# Shaping a nanobody against a putative antidote protein from Parachlamydiaceae

The surface covered by this nanobody was mostly helical, with hydrophobic and aromatic side chains lying among charged ones and a few loop residues alongside. It belonged to a putative addiction module antidote protein from Parachlamydiaceae, and the sequence used may be just one domain of it.

Target sequence: MRKLQSYKEQLVERLKDSEYASAYLKACLDESFETNDIGVFQLAIRNVVEAHGGMTEISSKIDVNRESFYKSLSEKGNAKFFTLANAIKACGLEMDFHPIGV

Starting nanobody: EVQLVESGGGLVQAGGSLRLSCAASGSISDDRYQRWYRQAPGKQRELVASIDPDGDISYVDSVKGRFTISRDNAENTLYLQMNSLKPEDTAVYYCWDFDFTLGPVSYWGQGTQVTVSS

Computed backbone of the complex, before any changes:
Amino acid sequence: MRKLQSYKEQLVERLKDSEYASAYLKACLDESFETNDIGVFQLAIRNVVEAHGGMTEISSKIDVNRESFYKSLSEKGNAKFFTLANAIKACGLEMDFHPIGV
Amino acid sequence: EVQLVESGGGLVQAGGSLRLSCAASGSISDDRYQRWYRQAPGKQRELVASIDPDGDISYVDSVKGRFTISRDNAENTLYLQMNSLKPEDTAVYYCWDFDFTLGPVSYWGQGTQVTVSS
Repeated sequence: MRKLQSYKEQLVERLKDSEYASAYLKACLDESFETNDIGVFQLAIRNVVEAHGGMTEISSKIDVNRESFYKSLSEKGNAKFFTLANAIKACGLEMDFHPIGV
Repeated sequence: EVQLVESGGGLVQAGGSLRLSCAASGSISDDRYQRWYRQAPGKQRELVASIDPDGDISYVDSVKGRFTISRDNAENTLYLQMNSLKPEDTAVYYCWDFDFTLGPVSYWGQGTQVTVSS
């Protein structure tokens, strides 16, 4: 019998594509702004980290405790801005700013 | 495409209870962030309660100990049990559902009115 991938496993595979991961993070950040709650964005970063080496590798790259890093990217997490930004950079992505239309 | 339908709202006296339901239909994953929001007239919509994909739950302070969020993944239904209701709980209550995997995409229900009389 062939093994079926879970929805989460399918997402992690798609997130290995850096173009998809970039668009994914943007969409999740926009949702966090719409709902005035960072939780969606933090959990989105956790999914991208899983696709780009996993918690152990990424936490080592950014020199943070793995357990603390994982917890900071949860519903109840309160990740510092530099933690979020460094995690994104360690996944091969960077934050960029564009003027609001007119 | 997903549709969310709230039910269970109504008029209740202070101290009373209501149970809200939000039934989801369509193609949905098991990797969802689910919340209840509320909006009183002339006010901004505010978070009431949430369940993340890991099952971690949080509440806004004003409802802690009085409201209970839960979900039934077999029925694709989100619940909000509201006890010890106060007039300040009067609002339209919305369910919100975010699918990390089939999305990223969010869905909003139409809202259900909760009115708590003093």

Everything said here about binding was inferred from computed structures, and nothing was measured. Residues are numbered sequentially along each chain, not by an antibody scheme. A script chose the swaps, all in the nanobody, and each design was built on and compared with the incumbent, meaning the best design up to that point.

## CDR1 and CDR2 beside the target's Glu75 and Arg46

The first design had valine in place of Tyr33 in CDR1 and was predicted to bind more tightly. The tyrosine had rested against the target's Gly39, Val40, Leu43 and Glu75, hydrogen bonding to the last, whereas valine only grazed Leu43 and Glu75. The binder's Ser58 also let go of Glu75, but its Arg35 gained a salt bridge to that glutamate and its Asp54 a hydrogen bond to the target's Tyr70. Removing the ring may have made room for these pairings. This design became the incumbent.

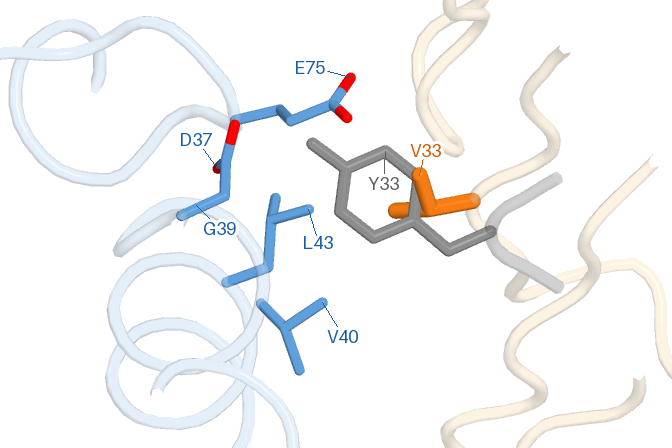
Valine (orange) in place of Tyr33 (gray), with the target's Asp37, Gly39, Val40, Leu43 and Glu75 in blue. Dashes in these pictures mark polar contacts in a single prediction; some don't hold up in repeat predictions, and the text doesn't count them.

Threonine in place of Asp54 in CDR2 was predicted to weaken binding. The aspartate had formed a salt bridge with the target's Arg46 as well as the hydrogen bond to Tyr70, and threonine made no lasting contact. A neutral side chain cannot replace that charge pair, which probably explained the loss.

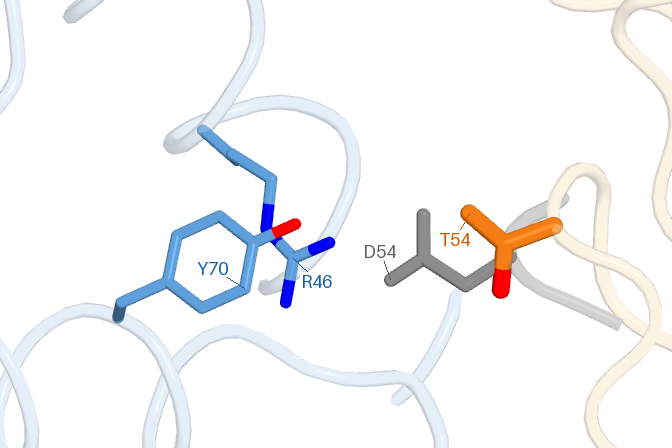
Threonine in place of Asp54, with the target's Arg46 and Tyr70.

## CDR3 across the target's helices

With tyrosine in place of Ser106, the design underperformed badly in silico. Serine had hydrogen bonded to the target's Glu31, but the tyrosine variant could not be placed on the target with confidence, so there were no new contacts to read. Both residues carry a hydroxyl, although a large ring may leave it too far out to serve the same partner.

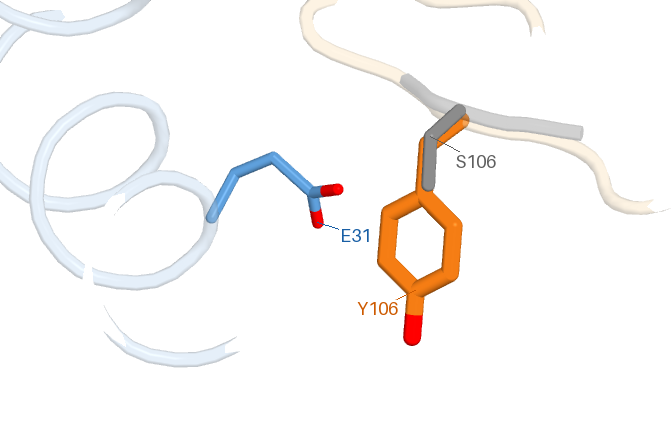
Tyrosine in place of Ser106, with the target's Glu31.

Tryptophan in place of Phe100 brought a large predicted loss. Phenylalanine had sat on a hydrophobic patch made of the target's Val40, Leu43 and Ala44. The nanobody now adopted a different pose, with tryptophan against the target's Tyr7, Gln10 and Leu11 and its backbone hydrogen bonded to Tyr20. The original site apparently suited a phenyl ring better than the larger indole.

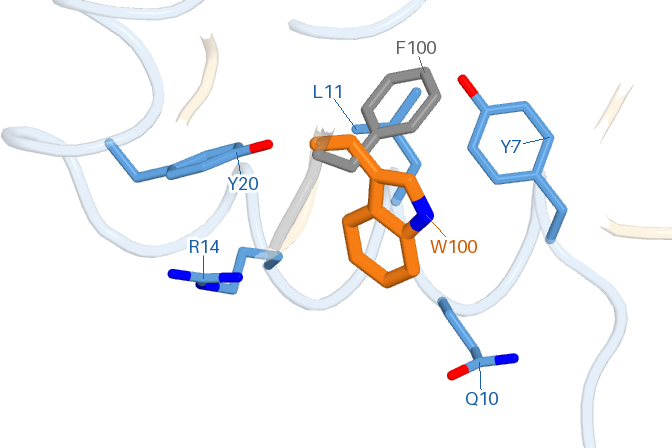
Tryptophan in place of Phe100, with the old binder laid onto the new pose beside the target's Tyr7, Gln10, Leu11, Arg14 and Tyr20.

The next design combined alanine in place of Ile51, leucine in place of Phe98 and isoleucine in place of Thr101, and was predicted to bind much more weakly. Position 51 in CDR2 hardly met the target's Glu75 either way. Leu98 kept the target's Glu31 and Val40 but lost Cys28, while Ile101 kept Tyr7 and Leu11, added Lys8 and lost the backbone hydrogen bond to Arg14. The binder's Trp96 also parted from Glu31, and its Phe100 traded Ala44 for Cys28. The disturbance ran along CDR3 and could not be assigned to one swap.

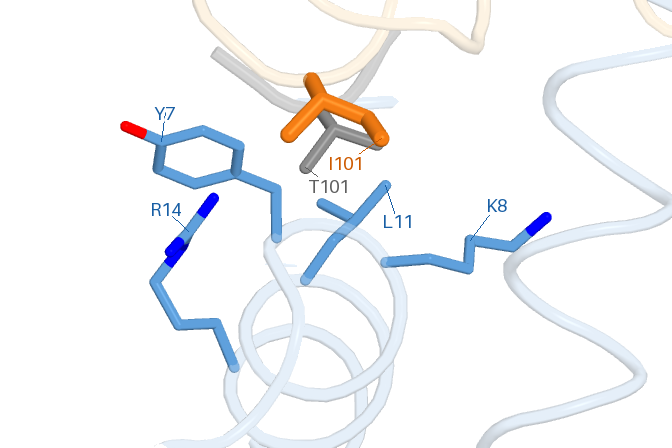
Isoleucine in place of Thr101, with the target's Tyr7, Lys8, Leu11 and Arg14.

## CDR1 and CDR2, from the target's Lys8 to Glu75

Histidine in place of Asp52 was predicted to be severely damaging. The aspartate had lain against the target's Glu75, putting like charges close together, yet removing its charge left the model without a reliable binding pose. Asp52 may have helped shape CDR2, though the contacts did not establish that.

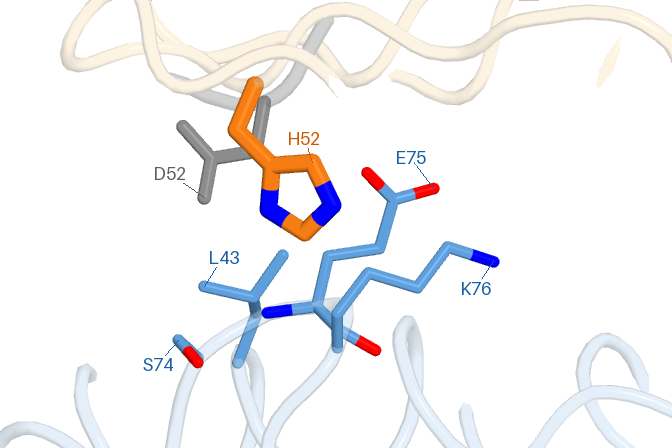
Histidine in place of Asp52, laid onto the earlier pose near the target's Leu43, Ser74, Glu75 and Lys76.

Glycine in place of Asp31 in CDR1 gave a predicted loss. Aspartate had only brushed the target's Lys8, Leu11 and Asn47, and glycine had no consistent contact. Elsewhere, the binder's Phe100 reached the target's Cys28 while its Asp52 slipped off Glu75. Added loop flexibility was one possible cost, since so little direct contact had been given up.

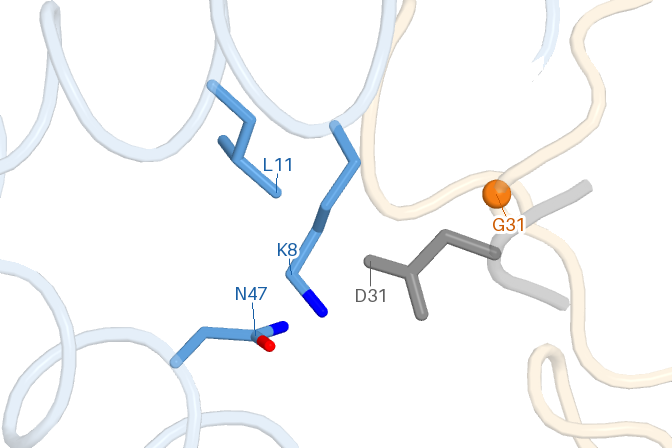
Glycine in place of Asp31, with the target's Lys8, Leu11 and Asn47.

A design with isoleucine in place of Pro53 was predicted to bind far more weakly. Proline had scarcely reached the target's Leu43, and isoleucine settled against it. That hydrophobic contact did not explain the result, but proline restricts the backbone, and CDR2 may have depended on that restraint.

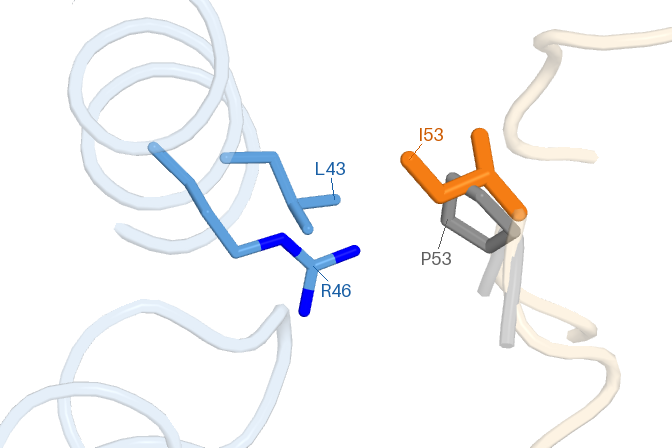
Isoleucine in place of Pro53, with the target's Leu43 and Arg46.

Histidine in place of Arg35, phenylalanine in place of Pro53 and threonine in place of Leu102 together produced a large predicted loss. Arginine's salt bridges to the target's Asp37 and Glu75 gave way to a histidine that touched and hydrogen bonded to Glu75 alone. Phe53 leaned on the target's Leu43, and Thr102 in CDR3 stayed against Tyr7. The binder's Asp52 lost its contact with Glu75, and its Asp54 the bond to Tyr70. Losing either the charge or the proline could have contributed.

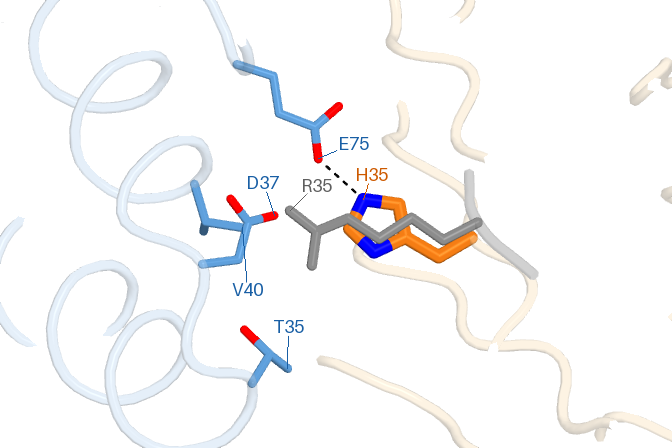
Histidine in place of Arg35, with the target's Thr35, Asp37, Val40 and Glu75.

## The target's acidic residues Glu31, Asp37 and Glu75

Asparagine in place of Ser106 underperformed in silico. It still lay against the target's Glu31 but no longer hydrogen bonded to it, although an amide can donate such bonds. Taken with the tyrosine result, this suggested that the site suited a hydroxyl on a short side chain.

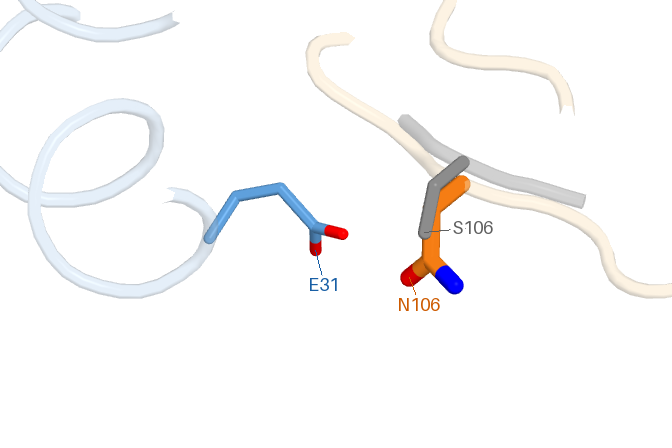
Asparagine in place of Ser106, with the target's Glu31.

Glutamate in place of Asp52 was predicted to weaken binding drastically. Where aspartate had sat against the target's Glu75, the longer acid yielded no trustworthy placement of the nanobody. Histidine had removed the charge and glutamate had kept it, with the same outcome, so aspartate's compact shape seemed more important than charge alone.

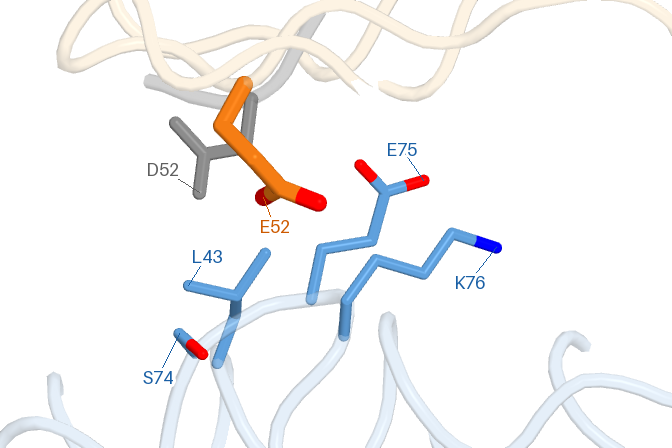
Glutamate in place of Asp52, laid onto the earlier pose near the target's Leu43, Ser74, Glu75 and Lys76.

Serine in place of Arg35 was predicted to be damaging. The salt bridges to the target's Asp37 and Glu75 disappeared, leaving only a glancing contact with Glu75. Like histidine, serine lacks arginine's reach and dependable positive charge, which were probably what allowed it to span these acids.

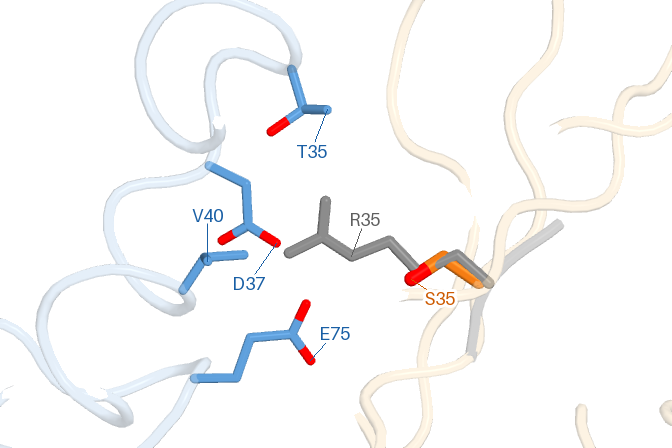
Serine in place of Arg35, with the target's Thr35, Asp37, Val40 and Glu75.

## The target's N-terminal helix and the patch around Cys28

Serine in place of Thr101 in CDR3 outperformed the incumbent in silico. It kept the contact with the target's Tyr7 and the backbone hydrogen bond to Arg14, while giving up Leu11. Nothing new formed, so the contacts offered no explanation for the gain. The design, carrying Val33 and Ser101, took over as incumbent.

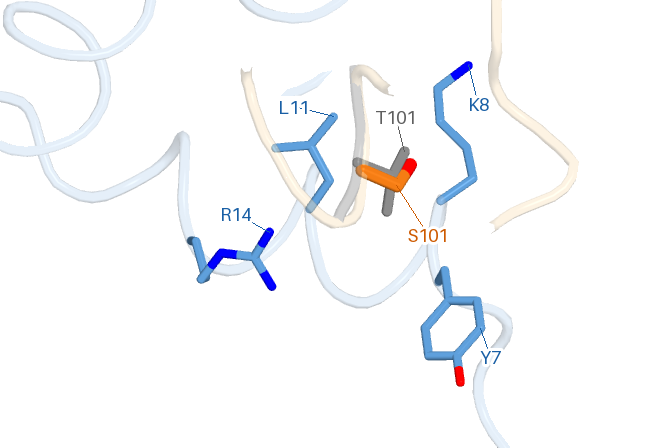
Serine in place of Thr101, with the target's Tyr7, Lys8, Leu11 and Arg14.

With histidine in place of Phe98, binding was predicted to weaken. Like leucine earlier, histidine retained the target's Glu31 and Val40 but lost Cys28. The binder's Phe100 picked up Cys28 and its Trp96 reached Val40, evidently without making up the difference. The full phenyl ring probably filled this largely nonpolar spot better than either smaller side chain.

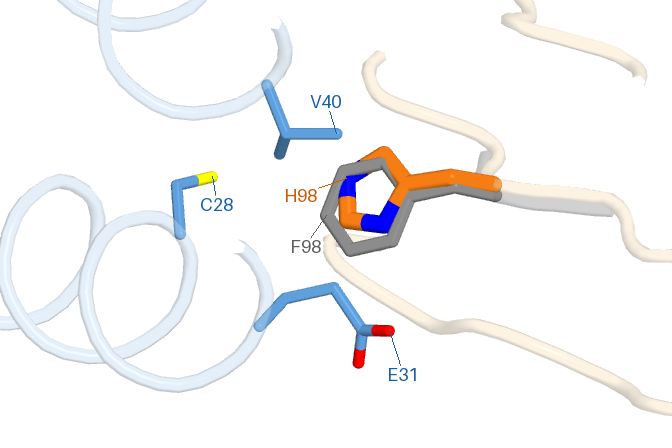
Histidine in place of Phe98, with the target's Cys28, Glu31 and Val40.

Phenylalanine in place of Asp31 led to a predicted loss. The ring pressed against the target's Lys8, Leu11 and Asn47, which aspartate had only skimmed, and the binder's Ser101 gained a hydrogen bond to the backbone of Tyr7. Those additions did not account for the outcome. Since glycine had also lost ground, this partly polar site may have preferred a polar side chain.

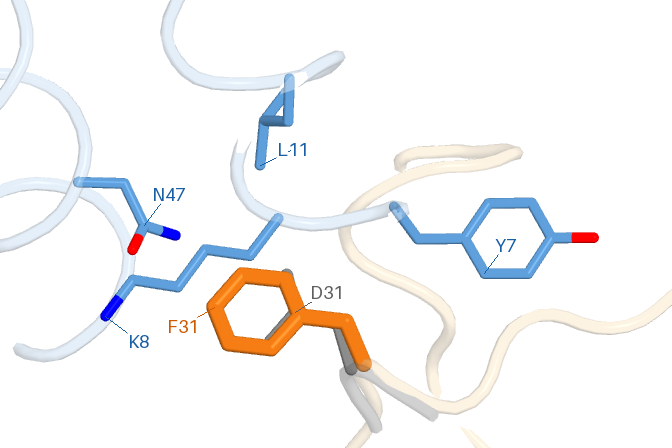
Phenylalanine in place of Asp31, with the target's Tyr7, Lys8, Leu11 and Asn47.

The design with glutamate in place of Leu102 was predicted to bind more weakly. Both side chains lay against the target's Tyr7, so the contacts alone did not separate them. Leucine was plausibly the better neighbor for an aromatic ring, because a carboxylate is costly to shield from water.

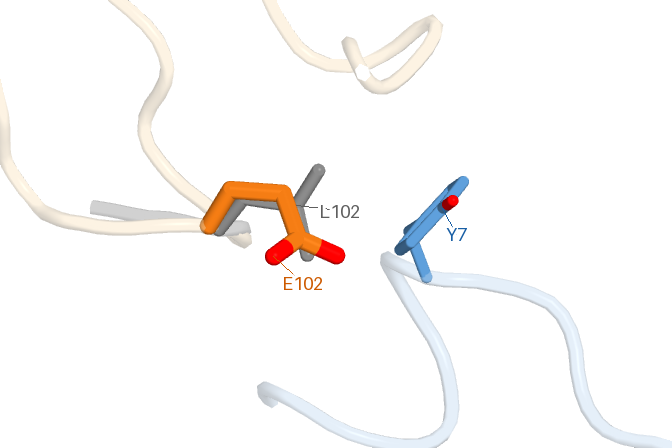
Glutamate in place of Leu102, with the target's Tyr7.

Asparagine in place of Asp31, phenylalanine in place of Ser58 and proline in place of Gly103 jointly underperformed in silico. Each resembled its predecessor: Asn31 grazed the target's Lys8, Leu11 and Asn47, Phe58 lay against Lys76, and Pro103 brushed Tyr20. However, the binder's Ser101 lost Tyr7 and its backbone bond to Arg14, and Leu102 moved from Tyr7 to Leu11. The binder's Arg35 came near the like-charged Lys76, and its Trp96 reached Val40. The shift in CDR3 may have been costly, but no single swap could be blamed.

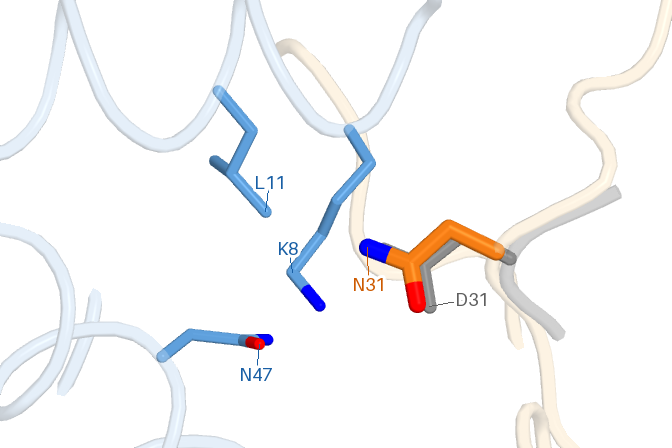
Asparagine in place of Asp31, with the target's Lys8, Leu11 and Asn47.

Glutamine in place of Asp31, tyrosine in place of Trp96 and valine in place of Ser101 were together predicted to strengthen binding. Gln31 made firmer contact with the target's Lys8 than aspartate had. Tyr96 preserved tryptophan's hydrogen bond to the target's Glu31 and its contacts with Glu31 and Thr35. Val101 regained Leu11 while keeping Tyr7 and the backbone bond to Arg14. Closer packing with the hydrogen bonds intact may have helped, though the credit belonged to the combination, which became the incumbent.

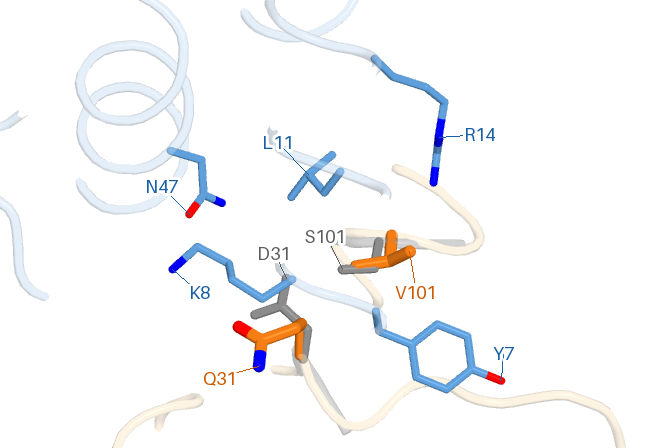
Valine in place of Ser101 and glutamine in place of Asp31, with the target's Tyr7, Lys8, Leu11, Arg14 and Asn47.

## The whole interface

That design was the best overall, differing from the start by Gln31, Val33, Tyr96 and Val101. Its interface was modelled with confidence, and it far outperformed the starting nanobody in silico.

Final nanobody: EVQLVESGGGLVQAGGSLRLSCAASGSISDQRVQRWYRQAPGKQRELVASIDPDGDISYVDSVKGRFTISRDNAENTLYLQMNSLKPEDTAVYYCYDFDFVLGPVSYWGQGTQVTVSS

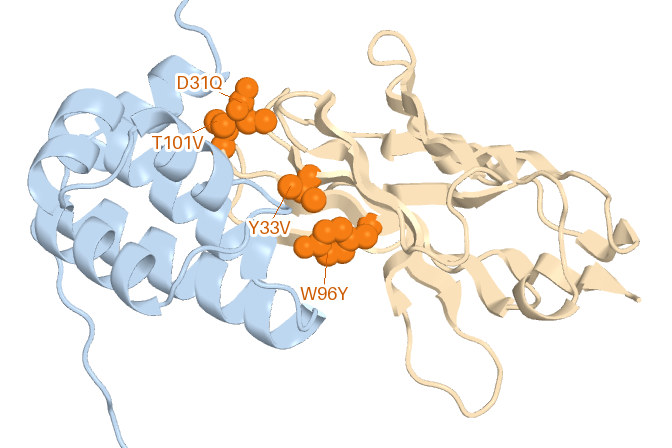
The final complex, with the target in pale blue, the nanobody in pale orange and the side chains that differ from the start as orange spheres.

On the target's helices, the predictions favored phenylalanine at binder positions 98 and 100, covering Cys28, Val40 and Leu43, and leucine at 102 against Tyr7. The target's Glu31 was best served by serine at 106 and an aromatic hydrogen bond donor at 96. At 101, serine and valine both appeared in improved designs, each keeping the backbone bond to the target's Arg14.

Among the charged contacts, the predictions favored the binder's Arg35 spanning the target's Asp37 and Glu75, with a compact valine at 33, and the binder's Asp54 paired with Arg46. They also favored keeping the binder's Asp52 and Pro53. Glutamine at 31 had support only as part of a combination.

The swaps to avoid, by these predictions, were larger side chains at binder positions 52, 100 and 106, smaller ones at 98, an acid at 102, glycine or phenylalanine at 31, and any that removed the proline at 53 or the charges at 35 and 54.